# Nanobody variants against a TerB family tellurite resistance protein

The target was a TerB family tellurite resistance protein from Alteromonadaceae.

Target sequence: MLSKLKSFFATELEVESEATREEKLQQACAVLLIEVCKADNDESLVEKKEIRKLLGSVFNIEGEPLDALIAQSADQEVDSTSFYPFTKLINDHYDYPERVNVIKLMWKVAYADGTIDKYEDYIIRKVADLLYVSHSDFIQAKLSAEPQ

Starting nanobody, numbered sequentially along the chain: EVQLVESGGGLVQAGGSLRLFCAASGFTISRYQAAWLRQAPGKRREWVAYINGFGGTDYADSVRDRFTISRDNAKNTVSLQMNSLKPEDTAIYFCAAISLLNFDGRYSEEFIRHWGQGTQVTVSS

Predicted structure:
Amino acid sequence: MLSKLKSFFATELEVESEATREEKLQQACAVLLIEVCKADNDESLVEKKEIRKLLGSVFNIEGEPLDALIAQSADQEVDSTSFYPFTKLINDHYDYPERVNVIKLMWKVAYADGTIDKYEDYIIRKVADLLYVSHSDFIQAKLSAEPQ
Amino acid sequence: EVQLVESGGGLVQAGGSLRLFCAASGFTISRYQAAWLRQAPGKRREWVAYINGFGGTDYADSVRDRFTISRDNAKNTVSLQMNSLKPEDTAIYFCAAISLLNFDGRYSEEFIRHWGQGTQVTVSS
């Protein structure tokens, strides 16, 4: 009994396996992308398809695992004070160039239907600040995400 | 401890074959893109072969159709099969684990999360 309790306790205390951490990071990114879509209260089918495409290609997931990622991330309760759990995870585990590319993913979603409104710009700026992305790299990511 | 270790290098005659292995420990290689790079004496380091997160591959023109990159998730390894070797393939070969967030190109050094120490390949004429 003590051995089983120690094993169970060690599992919970040290459960943050690489696989579990990667899943949480994928969810954090997915939540941020979905928040761009929610920003204008006009969730277009085009933006939803872009989110699915980006998550699938970037994280090499498809089918039911991708569906689950999107559904779980869409269920996350996010407001101006609750970005922190997701951005903290990203800051703890992604280096600067990776964090810039998270911002670029958000711009790609915002561009999905052709133009970026002020509220989408505001949300992406707020996340960039929380990820410690410089203003110049924030602008560079915006320019490089623009459709050709 | 996070580590990439290359092996399988050595001396081989021109026209021969060699297989390099890159073993990851402390992390799961399938959660990364992977690349092989090489550096010959007096030259810049150049990419050789690349495998992205969904298994797509690409190669430098100088090795296309002669080299094959592959991944073995069960063994947590990436390998490079090198056929029809030429003296100009002589170099130190490095394995690199690259962030999945590298989606703007097939290779970028700023997204490399882990490097190996390299293994020498020498092709004699």

Nothing was measured in the lab; every structure and outcome came from computational prediction.

## 1. G53A

G53A, in CDR2, ranked lower than the starting design, which remained the reference. Gly53 had made a backbone hydrogen bond to target Asn60, and the alanine variant could not be placed reliably. A methyl group may have crowded this spot or disfavored a backbone shape open to glycine.

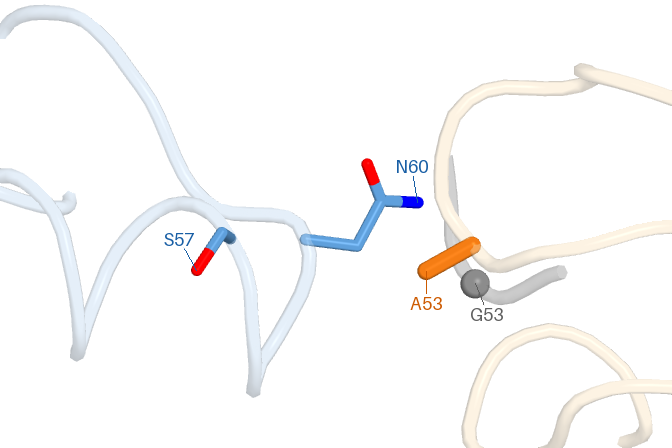
G53A near target Ser57 and Asn60, with the old residue in gray, the new in orange and the target in blue. Each close-up shows one of several predicted models, with close polar atoms joined by dashes; the discussion ignores those that don't recur across predictions.

## 2. F27M+L101D

F27M+L101D was predicted to be very harmful. In CDR1, Phe27 had only grazed target Glu18, while Leu101 in CDR3 had rested against target Tyr94 and Glu98 and made a backbone hydrogen bond to target Asn101. No dependable binding mode remained. A carboxylate beside Glu98 was the likelier culprit, although the mutations were not separated.

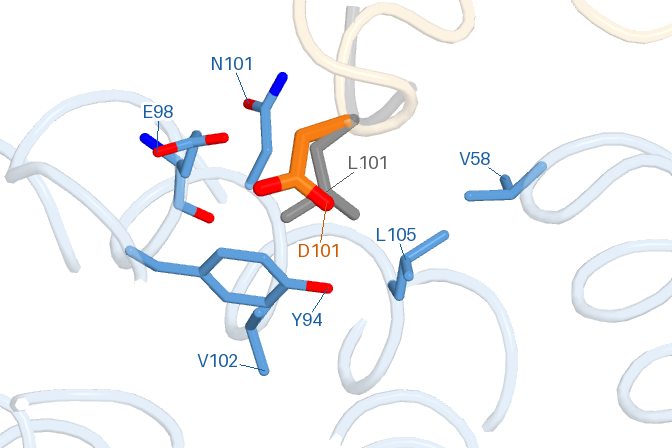
L101D overlaid on the earlier pose, among target Tyr94, Glu98 and Asn101.

## 3. F54A

Computed binding went up sharply with F54A, and this CDR2 variant became the reference. Phe54 had lain against target Asn60, which alanine scarcely reached. A bulky ring may have suited that polar loop residue poorly, but the contacts alone did not explain so large a gain.

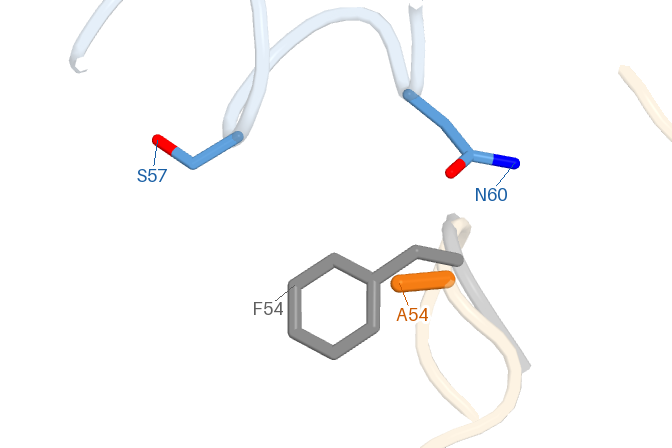
F54A beside target Ser57 and Asn60.

## 4. F103H

The CDR3 mutation F103H was computed to be strongly unfavorable. Phe103 had covered target Val58, Asn101, Lys104 and Leu105, whereas histidine left the binder's position uncertain. Valine, leucine and the hydrocarbon stem of lysine offer a greasy surface, probably a poor match for a polar imidazole.

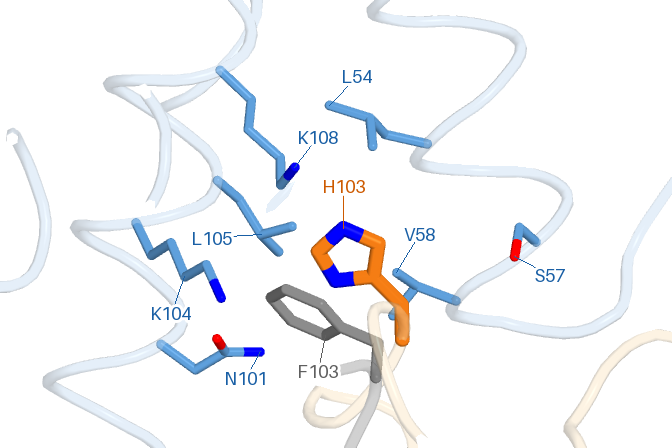
F103H among target Val58, Asn101, Lys104 and Leu105.

## 5. D104K+R113N

D104K+R113N ranked far below the reference. Both CDR3 residues had formed salt bridges, Asp104 with target Lys104 and Arg113 with target Glu98, and the variant had no convincing docked arrangement. One mutation set like charges together and the other removed a complementary charge, so either could have been responsible.

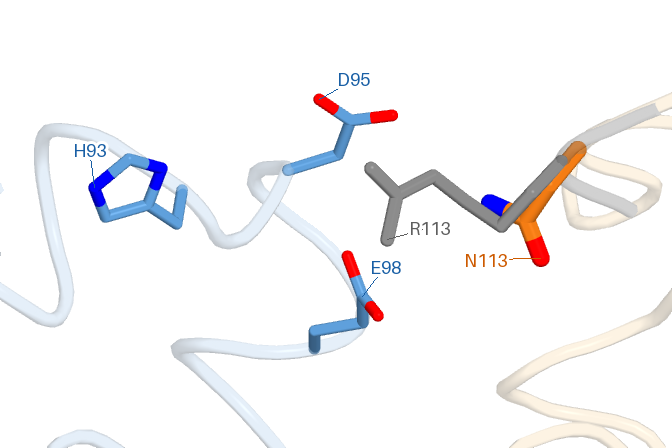
R113N superimposed on the earlier pose, near target His93, Asp95 and Glu98.

## 6. L100Y

With L100Y in CDR3, computed binding went down steeply. Leu100 had contacted target Phe59, and tyrosine reached both Val58 and Phe59. The wider contact did not explain the drop; perhaps the larger ring or its hydroxyl was hard to accommodate on this nonpolar patch.

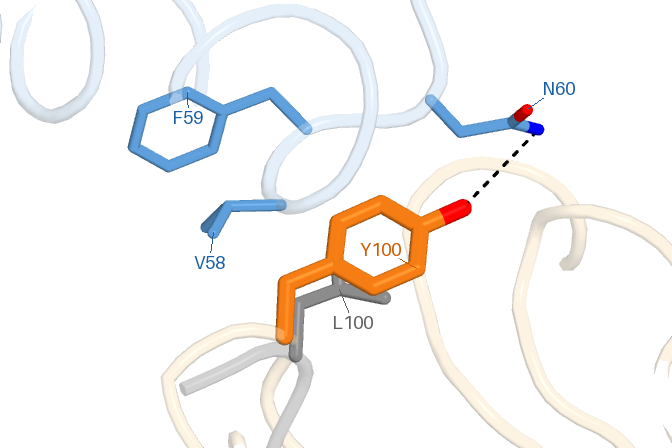
L100Y beside target Val58, Phe59 and Asn60.

## 7. S99H

S99H, also in CDR3, was predicted to be severely harmful. Ser99 had sat against target Glu98 and hydrogen-bonded to it, and with histidine the complex was no longer well defined. The site probably had room for a small hydroxyl but not a ring.

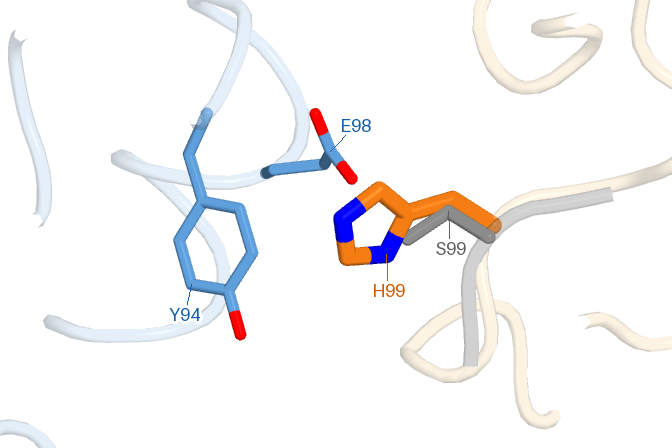
S99H laid over the earlier pose, with target Tyr94 and Glu98.

## 8. F27Y

F27Y ranked higher and joined F54A in the reference. Both the old and new CDR1 rings leaned on target Glu18, while binder Arg31 gained a salt bridge to target Glu23. The more polar ring may have settled the loop better against this acidic helix.

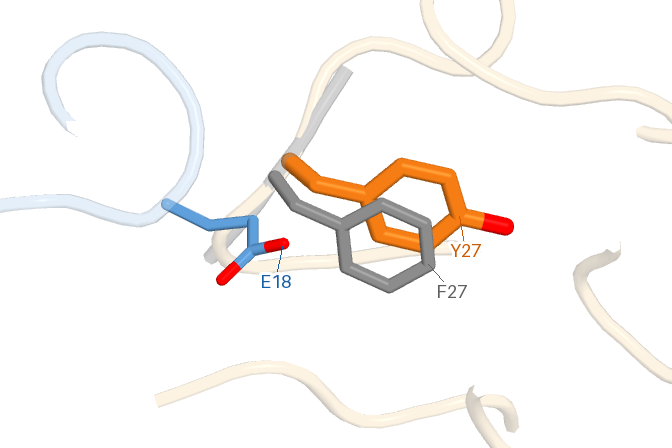
F27Y next to target Glu18, with the old binder overlaid on the new pose.

## 9. Y32N+S99G

Computed binding fell a long way with Y32N+S99G. Tyr32 in CDR1 had hydrogen-bonded to target Glu18 and Glu22, as Ser99 had to target Glu98. The variant yielded no trustworthy placement. Asparagine may have been too short to reach, and glycine has no hydroxyl, but their shares of the loss were unknown.

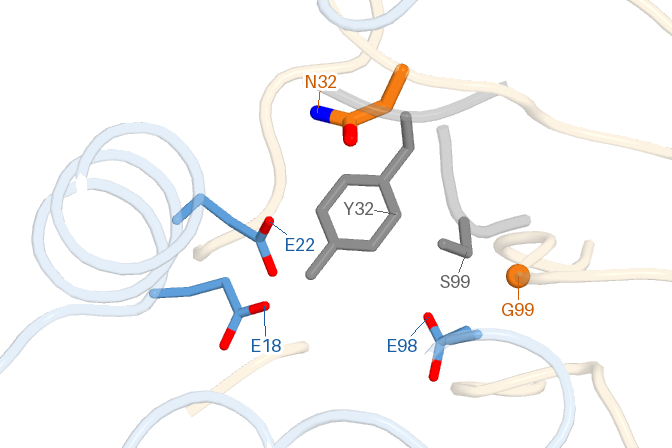
Y32N+S99G mapped onto the earlier pose, with target Glu18, Glu22 and Glu98.

## 10. F103P+G105L

The CDR3 pair F103P+G105L was computed to be highly unfavorable. Phe103 had occupied the patch around target Val58 and Leu105, while Gly105 had made no lasting contact. The variant's docking was uncertain. Lost nonpolar coverage could account for this, as could a loop distorted by adding proline or replacing glycine.

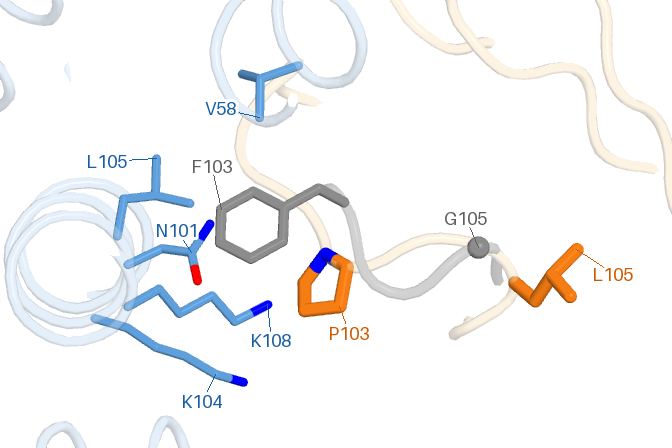
F103P+G105L with target Val58, Asn101, Lys104 and Leu105.

## 11. L100P+F103I

L100P+F103I was predicted to be helpful, and both mutations were carried into the reference. Pro100 touched target Val58 and Phe59, where leucine had met only Phe59. Ile103 gave up Val58 but kept target Asn101, Lys104 and Leu105. Elsewhere, binder Ser30 gained a backbone hydrogen bond to target Asn60, and binder Phe111 lost contact with target Asn101. Two compact nonpolar residues may have shared the surface better, with proline stiffening CDR3, but neither could be credited alone.

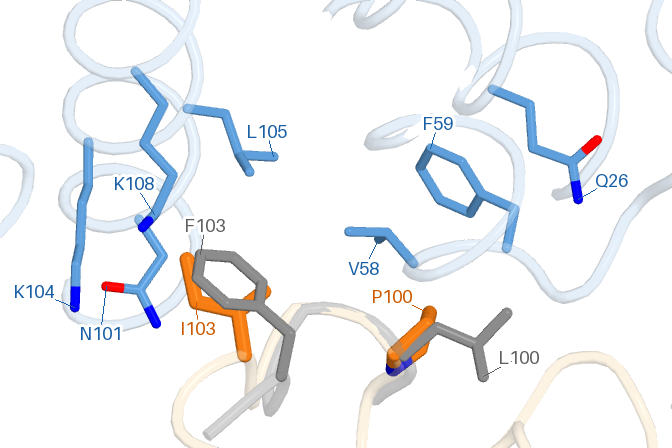
L100P+F103I against target Val58, Phe59, Asn101, Lys104 and Leu105.

## 12. S30G+Y32K

S30G+Y32K, in CDR1, was predicted to be harmless, ranking about level with the reference, and was not kept. Gly30 lost the backbone hydrogen bond to target Asn60, but binder Arg31 picked one up. Lys32 replaced tyrosine's hydrogen bonds to target Glu18 and Glu22 with a salt bridge to Glu22, and binder Ile103 reached target Val58. The exchanges appeared to cancel out.

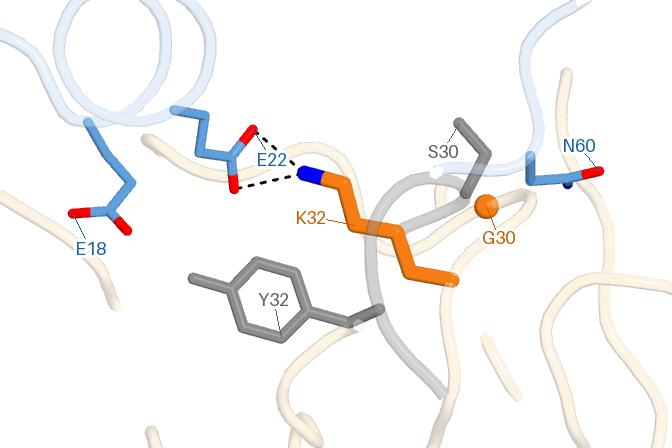
S30G+Y32K with target Glu18, Glu22 and Asn60.

## 13. Y27F+I103F

Y27F+I103F, which restored two starting residues, ranked lower. Tyr27 had brushed target Glu18 and Glu22, and Phe27 brushed only Glu18. Phe103 regained target Val58, but binder Asp104 lost its salt bridge to target Lys104, and binder Arg113 no longer lay against target Asp95 and Glu98. Because position 27 had mattered alone in variant 8, this result did not establish isoleucine's advantage at 103.

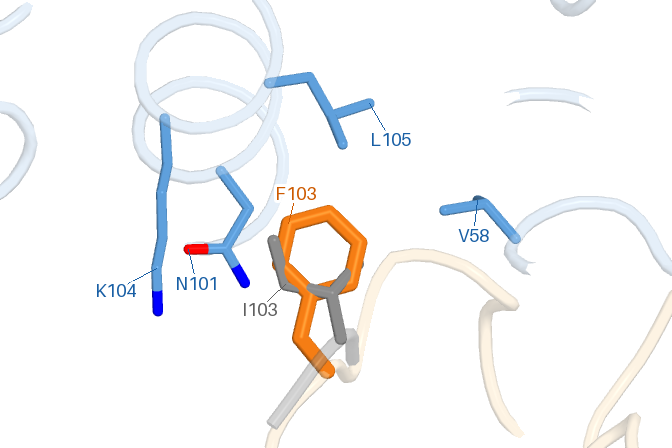
I103F among target Val58, Asn101, Lys104 and Leu105.

## 14. L101V

L101V sent computed binding far down. Valine kept leucine's contacts with target Tyr94, Glu98 and Asn101 and added packing against Phe59 and Asn101. However, binder Ser30 and Gly53 both lost their backbone hydrogen bonds to target Asn60, and binder Arg113 packed less against target Asp95. The shorter, beta-branched side chain may have shifted the binder at the expense of its other loops.

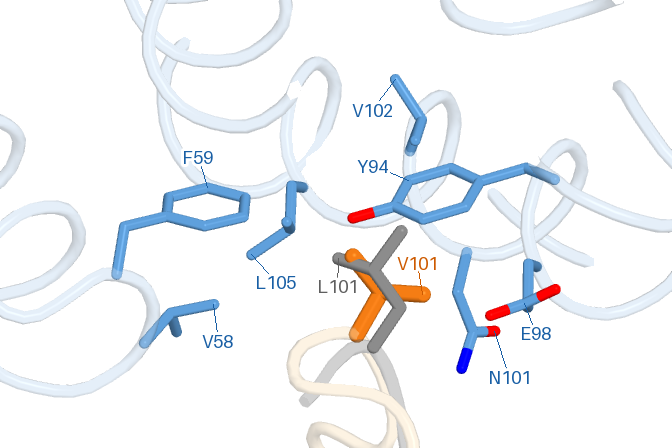
L101V surrounded by target Phe59, Tyr94, Glu98 and Asn101.

## 15. P100R

P100R ranked much lower than the reference. Arginine retained proline's contacts with target Val58 and Phe59 and added a salt bridge to target Glu22, while binder Tyr32 lost its hydrogen bond and packing with that glutamate. Arginine seemed to compete with an existing partner and, like tyrosine earlier, may have been too large here.

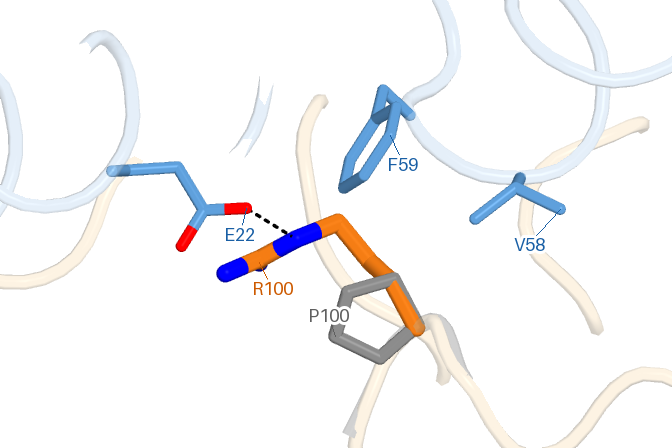
P100R with target Glu22, Val58 and Phe59.

## 16. R31D+D104G

R31D+D104G was computed to be very unfavorable. Arg31 had formed salt bridges with target Glu22 and Glu23, whereas Asp31 merely skimmed target Phe59. Gly104 offered nothing in place of the salt bridge to target Lys104. Lost charge pairing at either site, plus repulsion from the acidic helix, plausibly explained the drop.

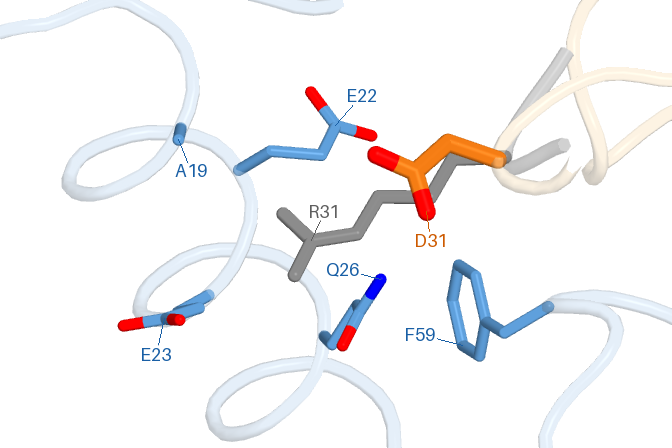
R31D near target Glu22, Glu23 and Phe59.

## The final design and what the target favors

The best design was variant 11, carrying F27Y+F54A+L100P+F103I. It ranked far higher than the start, and its interface was predicted with confidence.

Final sequence: EVQLVESGGGLVQAGGSLRLFCAASGYTISRYQAAWLRQAPGKRREWVAYINGAGGTDYADSVRDRFTISRDNAKNTVSLQMNSLKPEDTAIYFCAAISPLNIDGRYSEEFIRHWGQGTQVTVSS

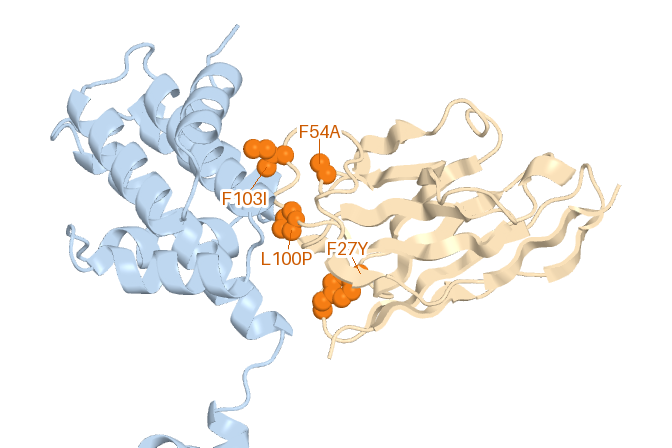
The final complex, with the target in pale blue, the binder in pale orange and side chains that differ from the start as orange spheres.

The predictions favored a closely fitted nonpolar center in CDR3: compact Pro100 on target Val58 and Phe59, Leu101 against target Tyr94 and Glu98, and a hydrophobic residue such as Ile103 beside target Leu105. Next to these, small Ser99 supplied a hydrogen bond to target Glu98.

Around that center they favored complementary charges, with binder Arg31 facing target Glu22 and Glu23, binder Asp104 facing target Lys104, and binder Arg113 facing target Asp95 and Glu98, although these positions were changed only in pairs. Along the acidic helix, tyrosine was preferred to phenylalanine at binder position 27, and either tyrosine or lysine appeared workable at 32. Near target Asn60, small residues ranked best: glycine at binder position 53 and alanine at 54.

The predictions argued against bulk at binder positions 54, 99 and 100, polar replacements at 103 and probably 101, valine at 101, and reversed charges at the salt bridges. Extra contacts at a mutated residue were a poor guide, since several variants that made them lost interactions elsewhere and ranked lower.